# A minibinder against the DNA demethylase ALKBH2

The target is the DNA oxidative demethylase ALKBH2 from Cucujiformia, possibly a single domain of it.

Target sequence: MLKRRKIDFGASIERLKTSSIERKKIVSDNLDLDYIRLLPQELATELLKQLEDSIEYLDGEFSKVKVFGKWHQIPRQQAAYGDEGTIYRFSGVTIPAKPWTEPLELVRNLIKEVTGFTYNFVLINKYRDGKDHIGEHKDNEAELDKNTPIASLSLGQQRVFVLKHQDTRKKGPAKRDIAKVEVELQHGSLLLMNPPTNSFWYHSLPPRKNAPGVRINLTFRKINN

Starting design: VDSQLILSFINQNQYYAEQFDELQRKYEENKIDDSEFEKLFEELFGDYMEMVQRFEKEMKKEQ

The two are predicted to dock like this:
Amino acid sequence: MLKRRKIDFGASIERLKTSSIERKKIVSDNLDLDYIRLLPQELATELLKQLEDSIEYLDGEFSKVKVFGKWHQIPRQQAAYGDEGTIYRFSGVTIPAKPWTEPLELVRNLIKEVTGFTYNFVLINKYRDGKDHIGEHKDNEAELDKNTPIASLSLGQQRVFVLKHQDTRKKGPAKRDIAKVEVELQHGSLLLMNPPTNSFWYHSLPPRKNAPGVRINLTFRKINN
Amino acid sequence: VDSQLILSFINQNQYYAEQFDELQRKYEENKIDDSEFEKLFEELFGDYMEMVQRFEKEMKKEQ
Repeated sequence: MLKRRKIDFGASIERLKTSSIERKKIVSDNLDLDYIRLLPQELATELLKQLEDSIEYLDGEFSKVKVFGKWHQIPRQQAAYGDEGTIYRFSGVTIPAKPWTEPLELVRNLIKEVTGFTYNFVLINKYRDGKDHIGEHKDNEAELDKNTPIASLSLGQQRVFVLKHQDTRKKGPAKRDIAKVEVELQHGSLLLMNPPTNSFWYHSLPPRKNAPGVRINLTFRKINN
Repeated sequence: VDSQLILSFINQNQYYAEQFDELQRKYEENKIDDSEFEKLFEELFGDYMEMVQRFEKEMKKEQ
């Protein structure tokens, strides 16, 4: 274990607001992504430590499910934070978001400076090891602002993010052969999912056998209340 | 109501949705036939309903 000086996280984040930040665009049929190297490794690692120390997840009976008669660990954990009064709906059930913590607010403000978009909500997904994953889905909540990208910050273990066009699932003549898109989500990277991506592409984070480390994903969103 | 309990239910519910979608995809790709699809669907739905009942029980304790 390396001994390190205490990092002033806030001051370091403020210095990033004036720095040059690498950005790439990825485009395909109704797919529009920006891949941004938002945080240097040292700051990404510090943020990961702070979040691992502060986020409370349910364990035990509420972290397992029975699928085809067998008990499985739910393959991810979640937490939600946001502005006072923000209400986010999941599967027809509404929760209030927890108040922003200082690290989360600093990162949200950095994202605003780099991208120009303001976010009032963040959904956090933790993947404990390479067996944890999330299956193909879209973020279809009616409350999501359709003109604001979803901003996905990755911390920890690099994993592959997979996008598949909805027309690859259609039957008969409506089916199209559109290549999937894969993005390696590096520690400290920000992926912007620009409109209309989420309307046409399913996304997932599949299991990865040789990726044993923890990954935390912060998905910043603008919720219209 | 405990927001972490609700968020855990949402996560479980989303996971079942992913499993139903995967089962549907296997059927559409001809990896399973009609009979096997019906069997697996009923089994998965039973497991899902057990989870819903457990969540309902926990919500009554929180009330």

This 63-residue binder contacts the target through two helices. Early in helix 1, Ile6, Leu7, Phe9 and Ile10 cover the target loop carrying Phe90, Val93 and Ile95. Further along, Tyr15 and Tyr16 meet target Val65 to Val67, and Glu18 pairs with target Arg76. Helix 2 rests on target Phe68 and Lys66.

Every structure and every change in binding described here is a computed prediction, unconfirmed by experiment. Each candidate is built from, and compared with, the best design so far, called the working design.

## The helix 1 face and position 59

Y16H replaces a tyrosine that lies against target Val65 and hydrogen-bonds to the backbone of target Lys66. The swap is computed to be strongly unfavorable, and no reliable complex emerges. Histidine is shorter and more polar, so it probably cannot both cover the valine and reach the backbone.

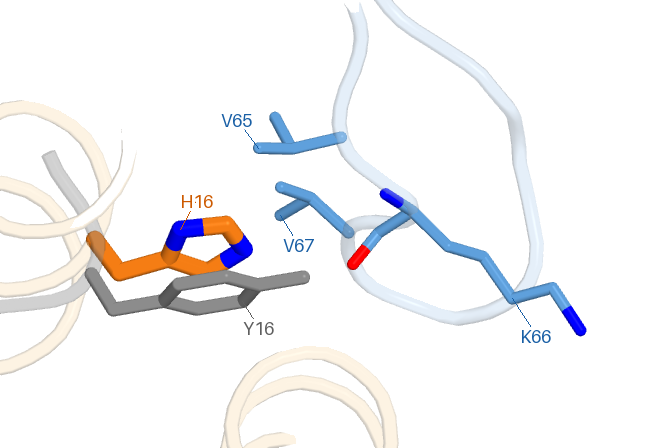
Y16H overlaid on the earlier pose near target Val65, Lys66 and Val67, with the old side chain gray, the new one orange and target residues blue. Here and below, any dashes link polar atoms that lie close in one sampled model; the text goes by what most predictions agree on, which may be fewer bonds.

I10M alters the isoleucine nestled among target Phe90, Val93 and Ile95. This candidate underperforms badly in silico, and its placement is uncertain. Methionine is also hydrophobic, so its longer, more flexible shape may be what suits this arrangement of the loop poorly.

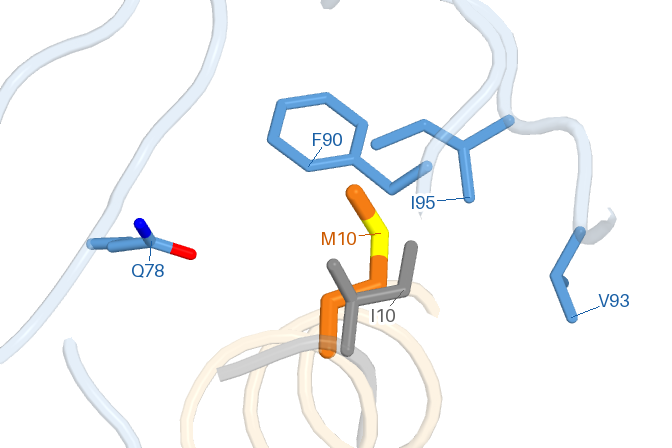
I10M on the earlier pose, with target Gln78, Phe90, Val93 and Ile95.

M59F changes a helix 2 methionine that has no lasting contact with the target. It is computed to be highly unfavorable, leaving the binding mode unresolved. The interface contacts do not explain this.

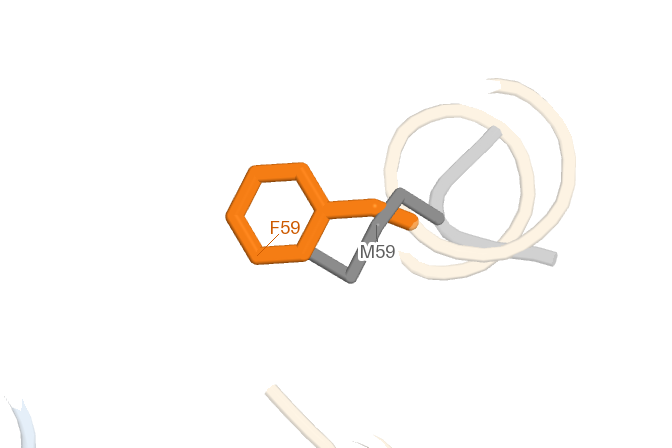
M59F on the earlier pose, with no target residue near enough to draw.

F9K puts lysine in place of the ring that leans on target Val93. The candidate underperforms by a wide margin in silico and finds no dependable pose. Trading a broad nonpolar surface for a flexible, charged chain likely weakens packing against the loop.

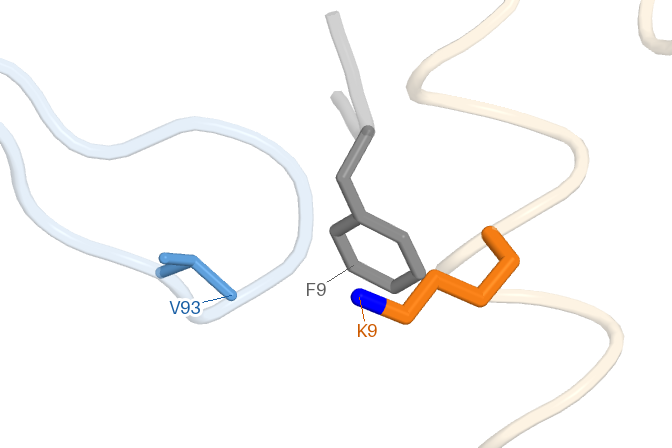
F9K on the earlier pose, beside target Val93.

Q4P removes a glutamine that touches target Leu58 and hydrogen-bonds to the backbone of target Glu56. The result is computed to be very unfavorable, with no trustworthy docking. Proline cannot donate that hydrogen bond and may also distort the start of the helix.

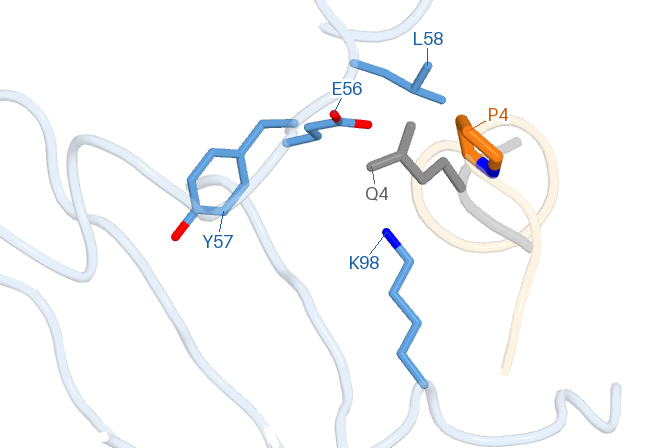
Q4P on the earlier pose, with target Glu56, Tyr57, Leu58 and Lys98.

## The far end of helix 1

E28I swaps a glutamate lying against target Lys171 for isoleucine. It outperforms the starting design in silico and becomes the working design. Ile28 keeps the lysine contact, while binder Gln12 comes away from target Val65. The glutamate was packing without forming a salt bridge, so a nonpolar side chain may be a better partner for the lysine's hydrocarbon stem.

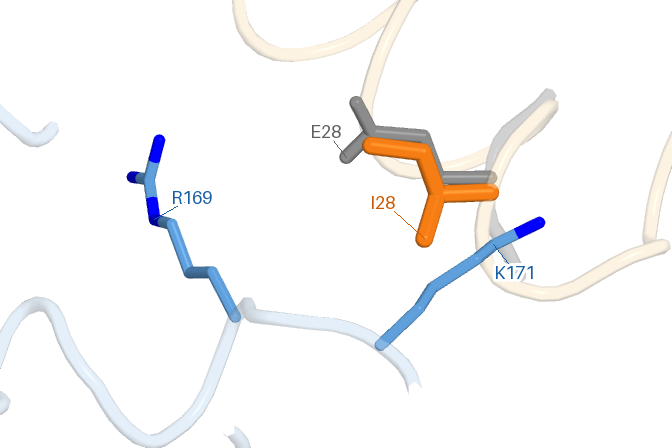
E28I beside target Arg169 and Lys171.

## Helix 2

D47S shortens an aspartate that touches target Lys66 and hydrogen-bonds to the backbone of target Phe68 and Gly69. The swap is computed to be unfavorable and is dropped. Serine only grazes target Lys66 and Phe68, and binder Glu50 loses its salt bridge to that lysine, although binder Gln12 returns to target Val65. The carboxylate probably anchors this turn by accepting hydrogen bonds from backbone amides, which serine reaches poorly.

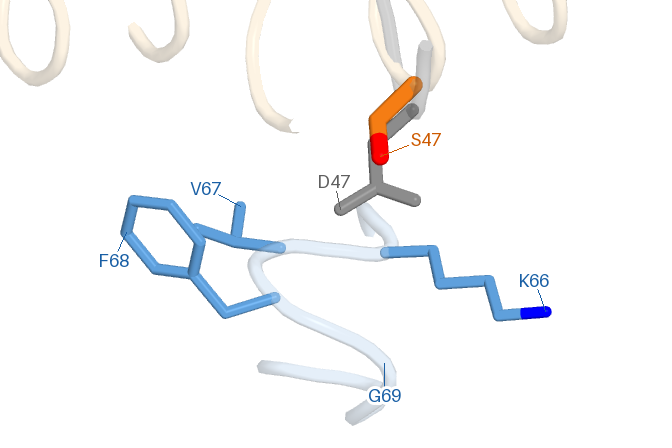
D47S with target Lys66, Val67, Phe68 and Gly69.

R54Y replaces an arginine that, in the working design, rests on target Phe62. In silico the candidate underperforms severely, and the complex is poorly defined. A rigid ring may not fit where the arginine could bend, and the positive charge near target Glu61 is also gone.

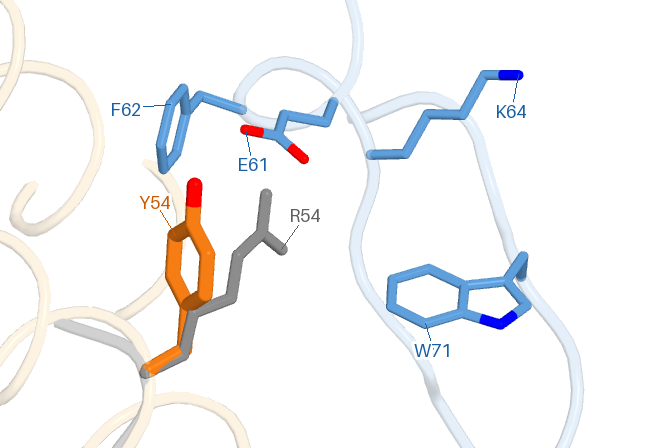
R54Y on the earlier pose, with target Glu61, Phe62, Lys64 and Trp71.

## The loop from target Phe90 to Lys98

I10A trims the isoleucine, now in contact with target Phe90 and Ile95, to a methyl group. This is computed to be strongly unfavorable, and no convincing pose remains. Alanine presumably leaves a gap against these hydrophobic residues.

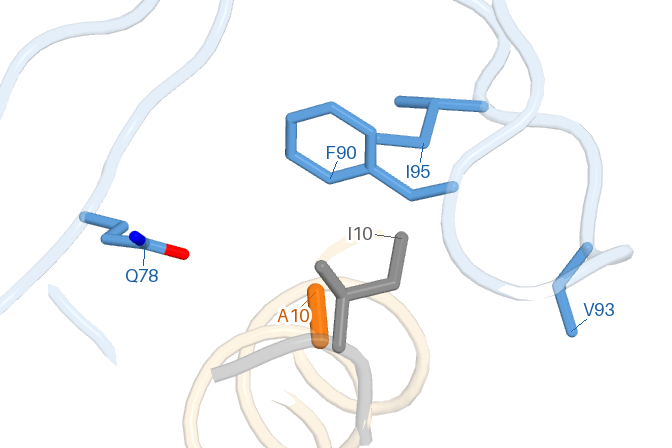
I10A on the earlier pose, with target Gln78, Phe90, Val93 and Ile95.

S3R lengthens a serine that touches target Pro96. The candidate outperforms the working design in silico and replaces it, carrying E28I along. Arg3 lies along target Pro96 and Lys98 and hydrogen-bonds to the proline's backbone, so its extra reach is the likely benefit.

Other contacts shift too. Binder Leu7 leaves target Ala79, Ala80 and Ile95 for Pro96, binder Ile10 meets target Val93 again, and binder Gln12 bonds to the backbone of target Lys64.

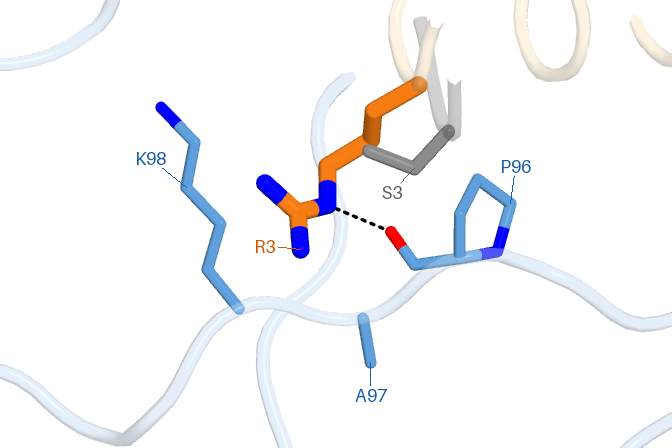
S3R with target Pro96, Ala97 and Lys98.

## Around target Gln78 and Arg169

N11F, D21N and Q24E arrive together, all in helix 1. Asn11 hydrogen-bonds to target Arg76 and touches target Gln78. Asp21 forms a salt bridge with target Arg169 but sits near the like charge of target Glu136. Gln24 has no consistent partner. The combination is computed to be favorable, and all three swaps join E28I and S3R in the working design.

Phe11 gives up the hydrogen bonds and settles among target Leu58, Gln78, Ala79 and Leu123. Asn21 bonds to the backbone of target Glu136 and, through its own backbone, to target Arg169, while Glu24 takes over the salt bridge. Binder Gln4 switches its hydrogen bond to the backbone of target Asp59 and touches target Phe62, which binder Leu5 leaves. Added hydrophobic burial and relief of charge repulsion are both plausible, but no single swap can be credited.

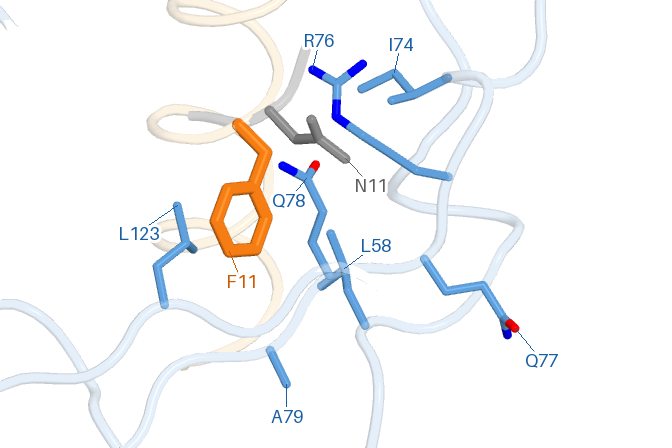
N11F with target Leu58, Ile74, Arg76, Gln77, Gln78, Ala79 and Leu123.

## Around target Phe62 and Phe90

Q4K, F9A and E58R form the next candidate. Gln4 holds target Leu58, Asp59 and Phe62, Phe9 now lies on target Phe90 and Ser91, and Glu58 in helix 2 has no stable contact. The set is computed to be highly unfavorable and cannot be placed reliably. Losing the ring or the glutamine's hydrogen bond could matter, but this candidate does not separate the causes.

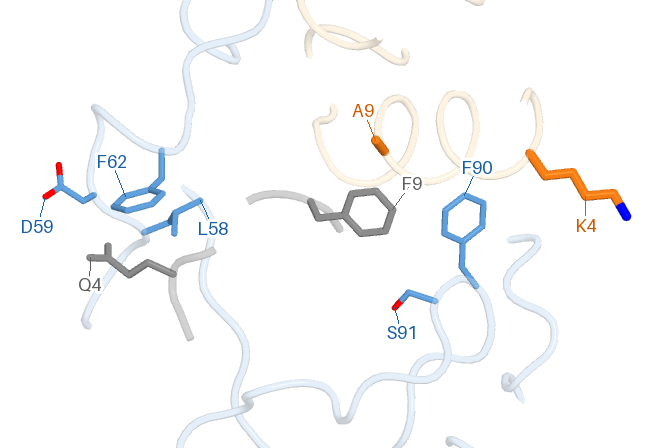
Q4K and F9A on the earlier pose, with target Leu58, Asp59, Phe62, Phe90 and Ser91.

N13D puts a charge on the asparagine that now sits against target Phe90. It underperforms sharply in silico, with no settled binding mode. The two side chains are nearly the same size, so the likely cost is burying a carboxylate beside an aromatic ring.

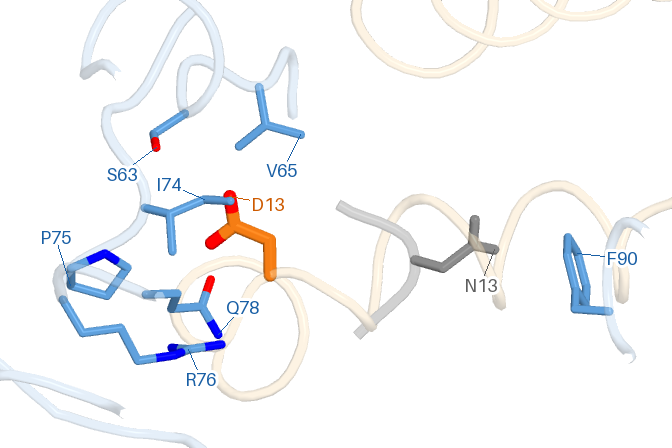
N13D on the earlier pose, with target Ser63, Val65, Ile74, Pro75, Arg76, Gln78 and Phe90.

Another candidate combines Q4K, I6V and N13D. Gln4 and Asn13 have the partners just described, and Ile6 touches target Val93 and Pro96. Together the swaps are computed to be very unfavorable, and the pose is again uncertain. N13D alone causes a large drop, so little can be concluded about the other two.

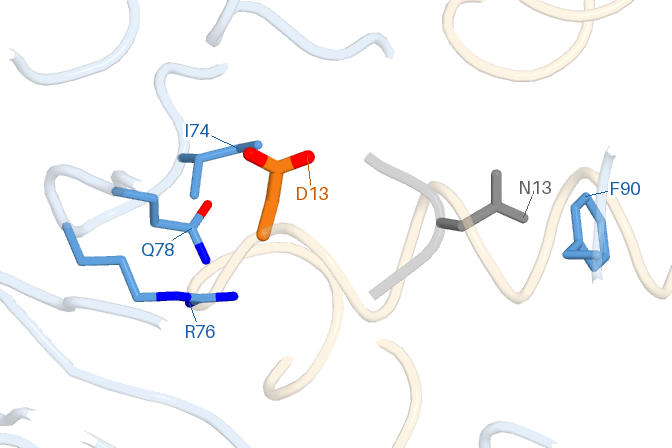
N13D from this combination on the earlier pose, with target Ile74, Arg76, Gln78 and Phe90.

I10M returns, with Ile10 now lying against target Tyr88 and Ile95. This time the swap is computed to be about neutral, and the working design keeps isoleucine. Met10 holds the same partners, and binder Phe9 gains contact with target Tyr88. The rearranged surroundings may accommodate methionine where the starting interface did not, a reminder that a swap's effect depends on its background.

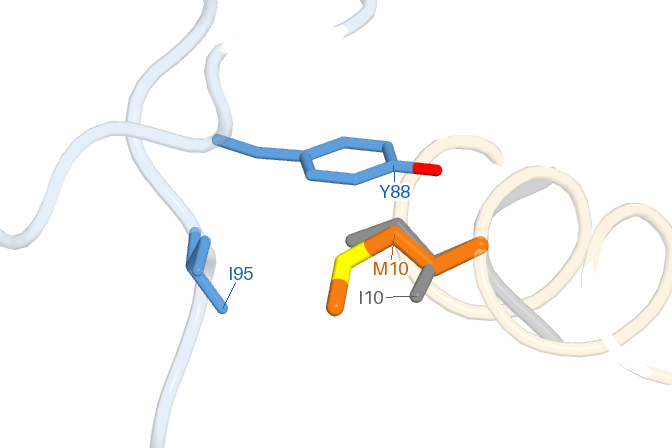
I10M between target Tyr88 and Ile95.

F9A, on its own, removes the ring covering target Phe90 and Ser91. The candidate underperforms heavily in silico and yields no credible complex. As with lysine here, the loss of aromatic packing is the probable cause, and this swap could by itself account for the drop in the earlier set containing it.

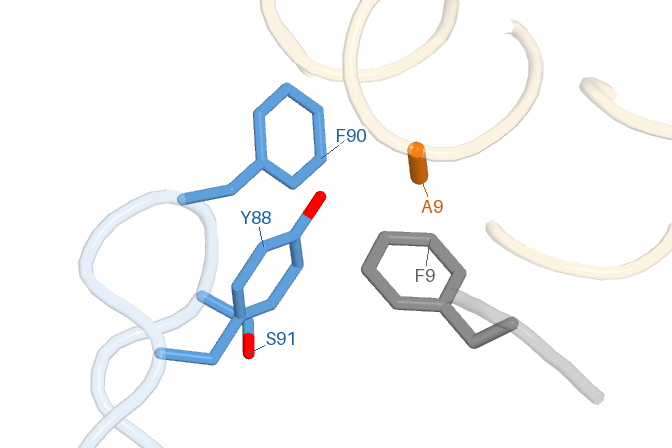
F9A on the earlier pose, with target Tyr88, Phe90 and Ser91.

## What this target wants

The best design overall carries S3R, N11F, D21N, Q24E and E28I. It far outperforms the starting design in silico, and its modelled interface is well defined.

Final design: VDRQLILSFIFQNQYYAEQFNELERKYIENKIDDSEFEKLFEELFGDYMEMVQRFEKEMKKEQ

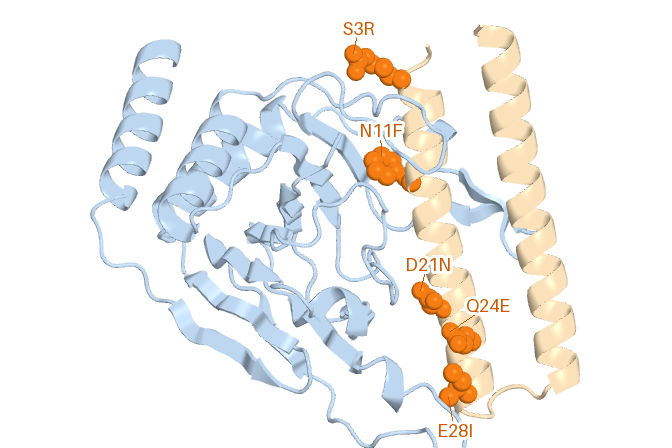
The final complex, with the target pale blue, the binder pale orange and side chains that differ from the start as orange spheres.

The predictions favor a largely nonpolar center on helix 1. Binder position 9 prefers its aromatic ring against target Phe90, position 10 needs a sizeable hydrophobic chain against target Tyr88 and Ile95, and position 13 does better uncharged. Binder Tyr16 supplies both packing and a hydrogen bond at target Val65 and Lys66.

Toward the ends of that helix, they favor Arg3 reaching target Pro96, Gln4 bonding to the target backbone, and nonpolar Ile28 along target Arg169 to Lys171. Phe11 near target Leu58 and Leu123, neutral Asn21 by target Glu136, and acidic Glu24 facing target Arg169 are supported only as a group. On helix 2, the models favor keeping Asp47 at the backbone of target Phe68 and Gly69, and Arg54 over tyrosine.

The changes they disfavor are shrinking binder positions 9, 10, 16 or 47, lysine at 9, aspartate at 13, proline at 4, and the aromatic swaps tried at 54 and 59, even though position 59 makes no lasting contact with the target.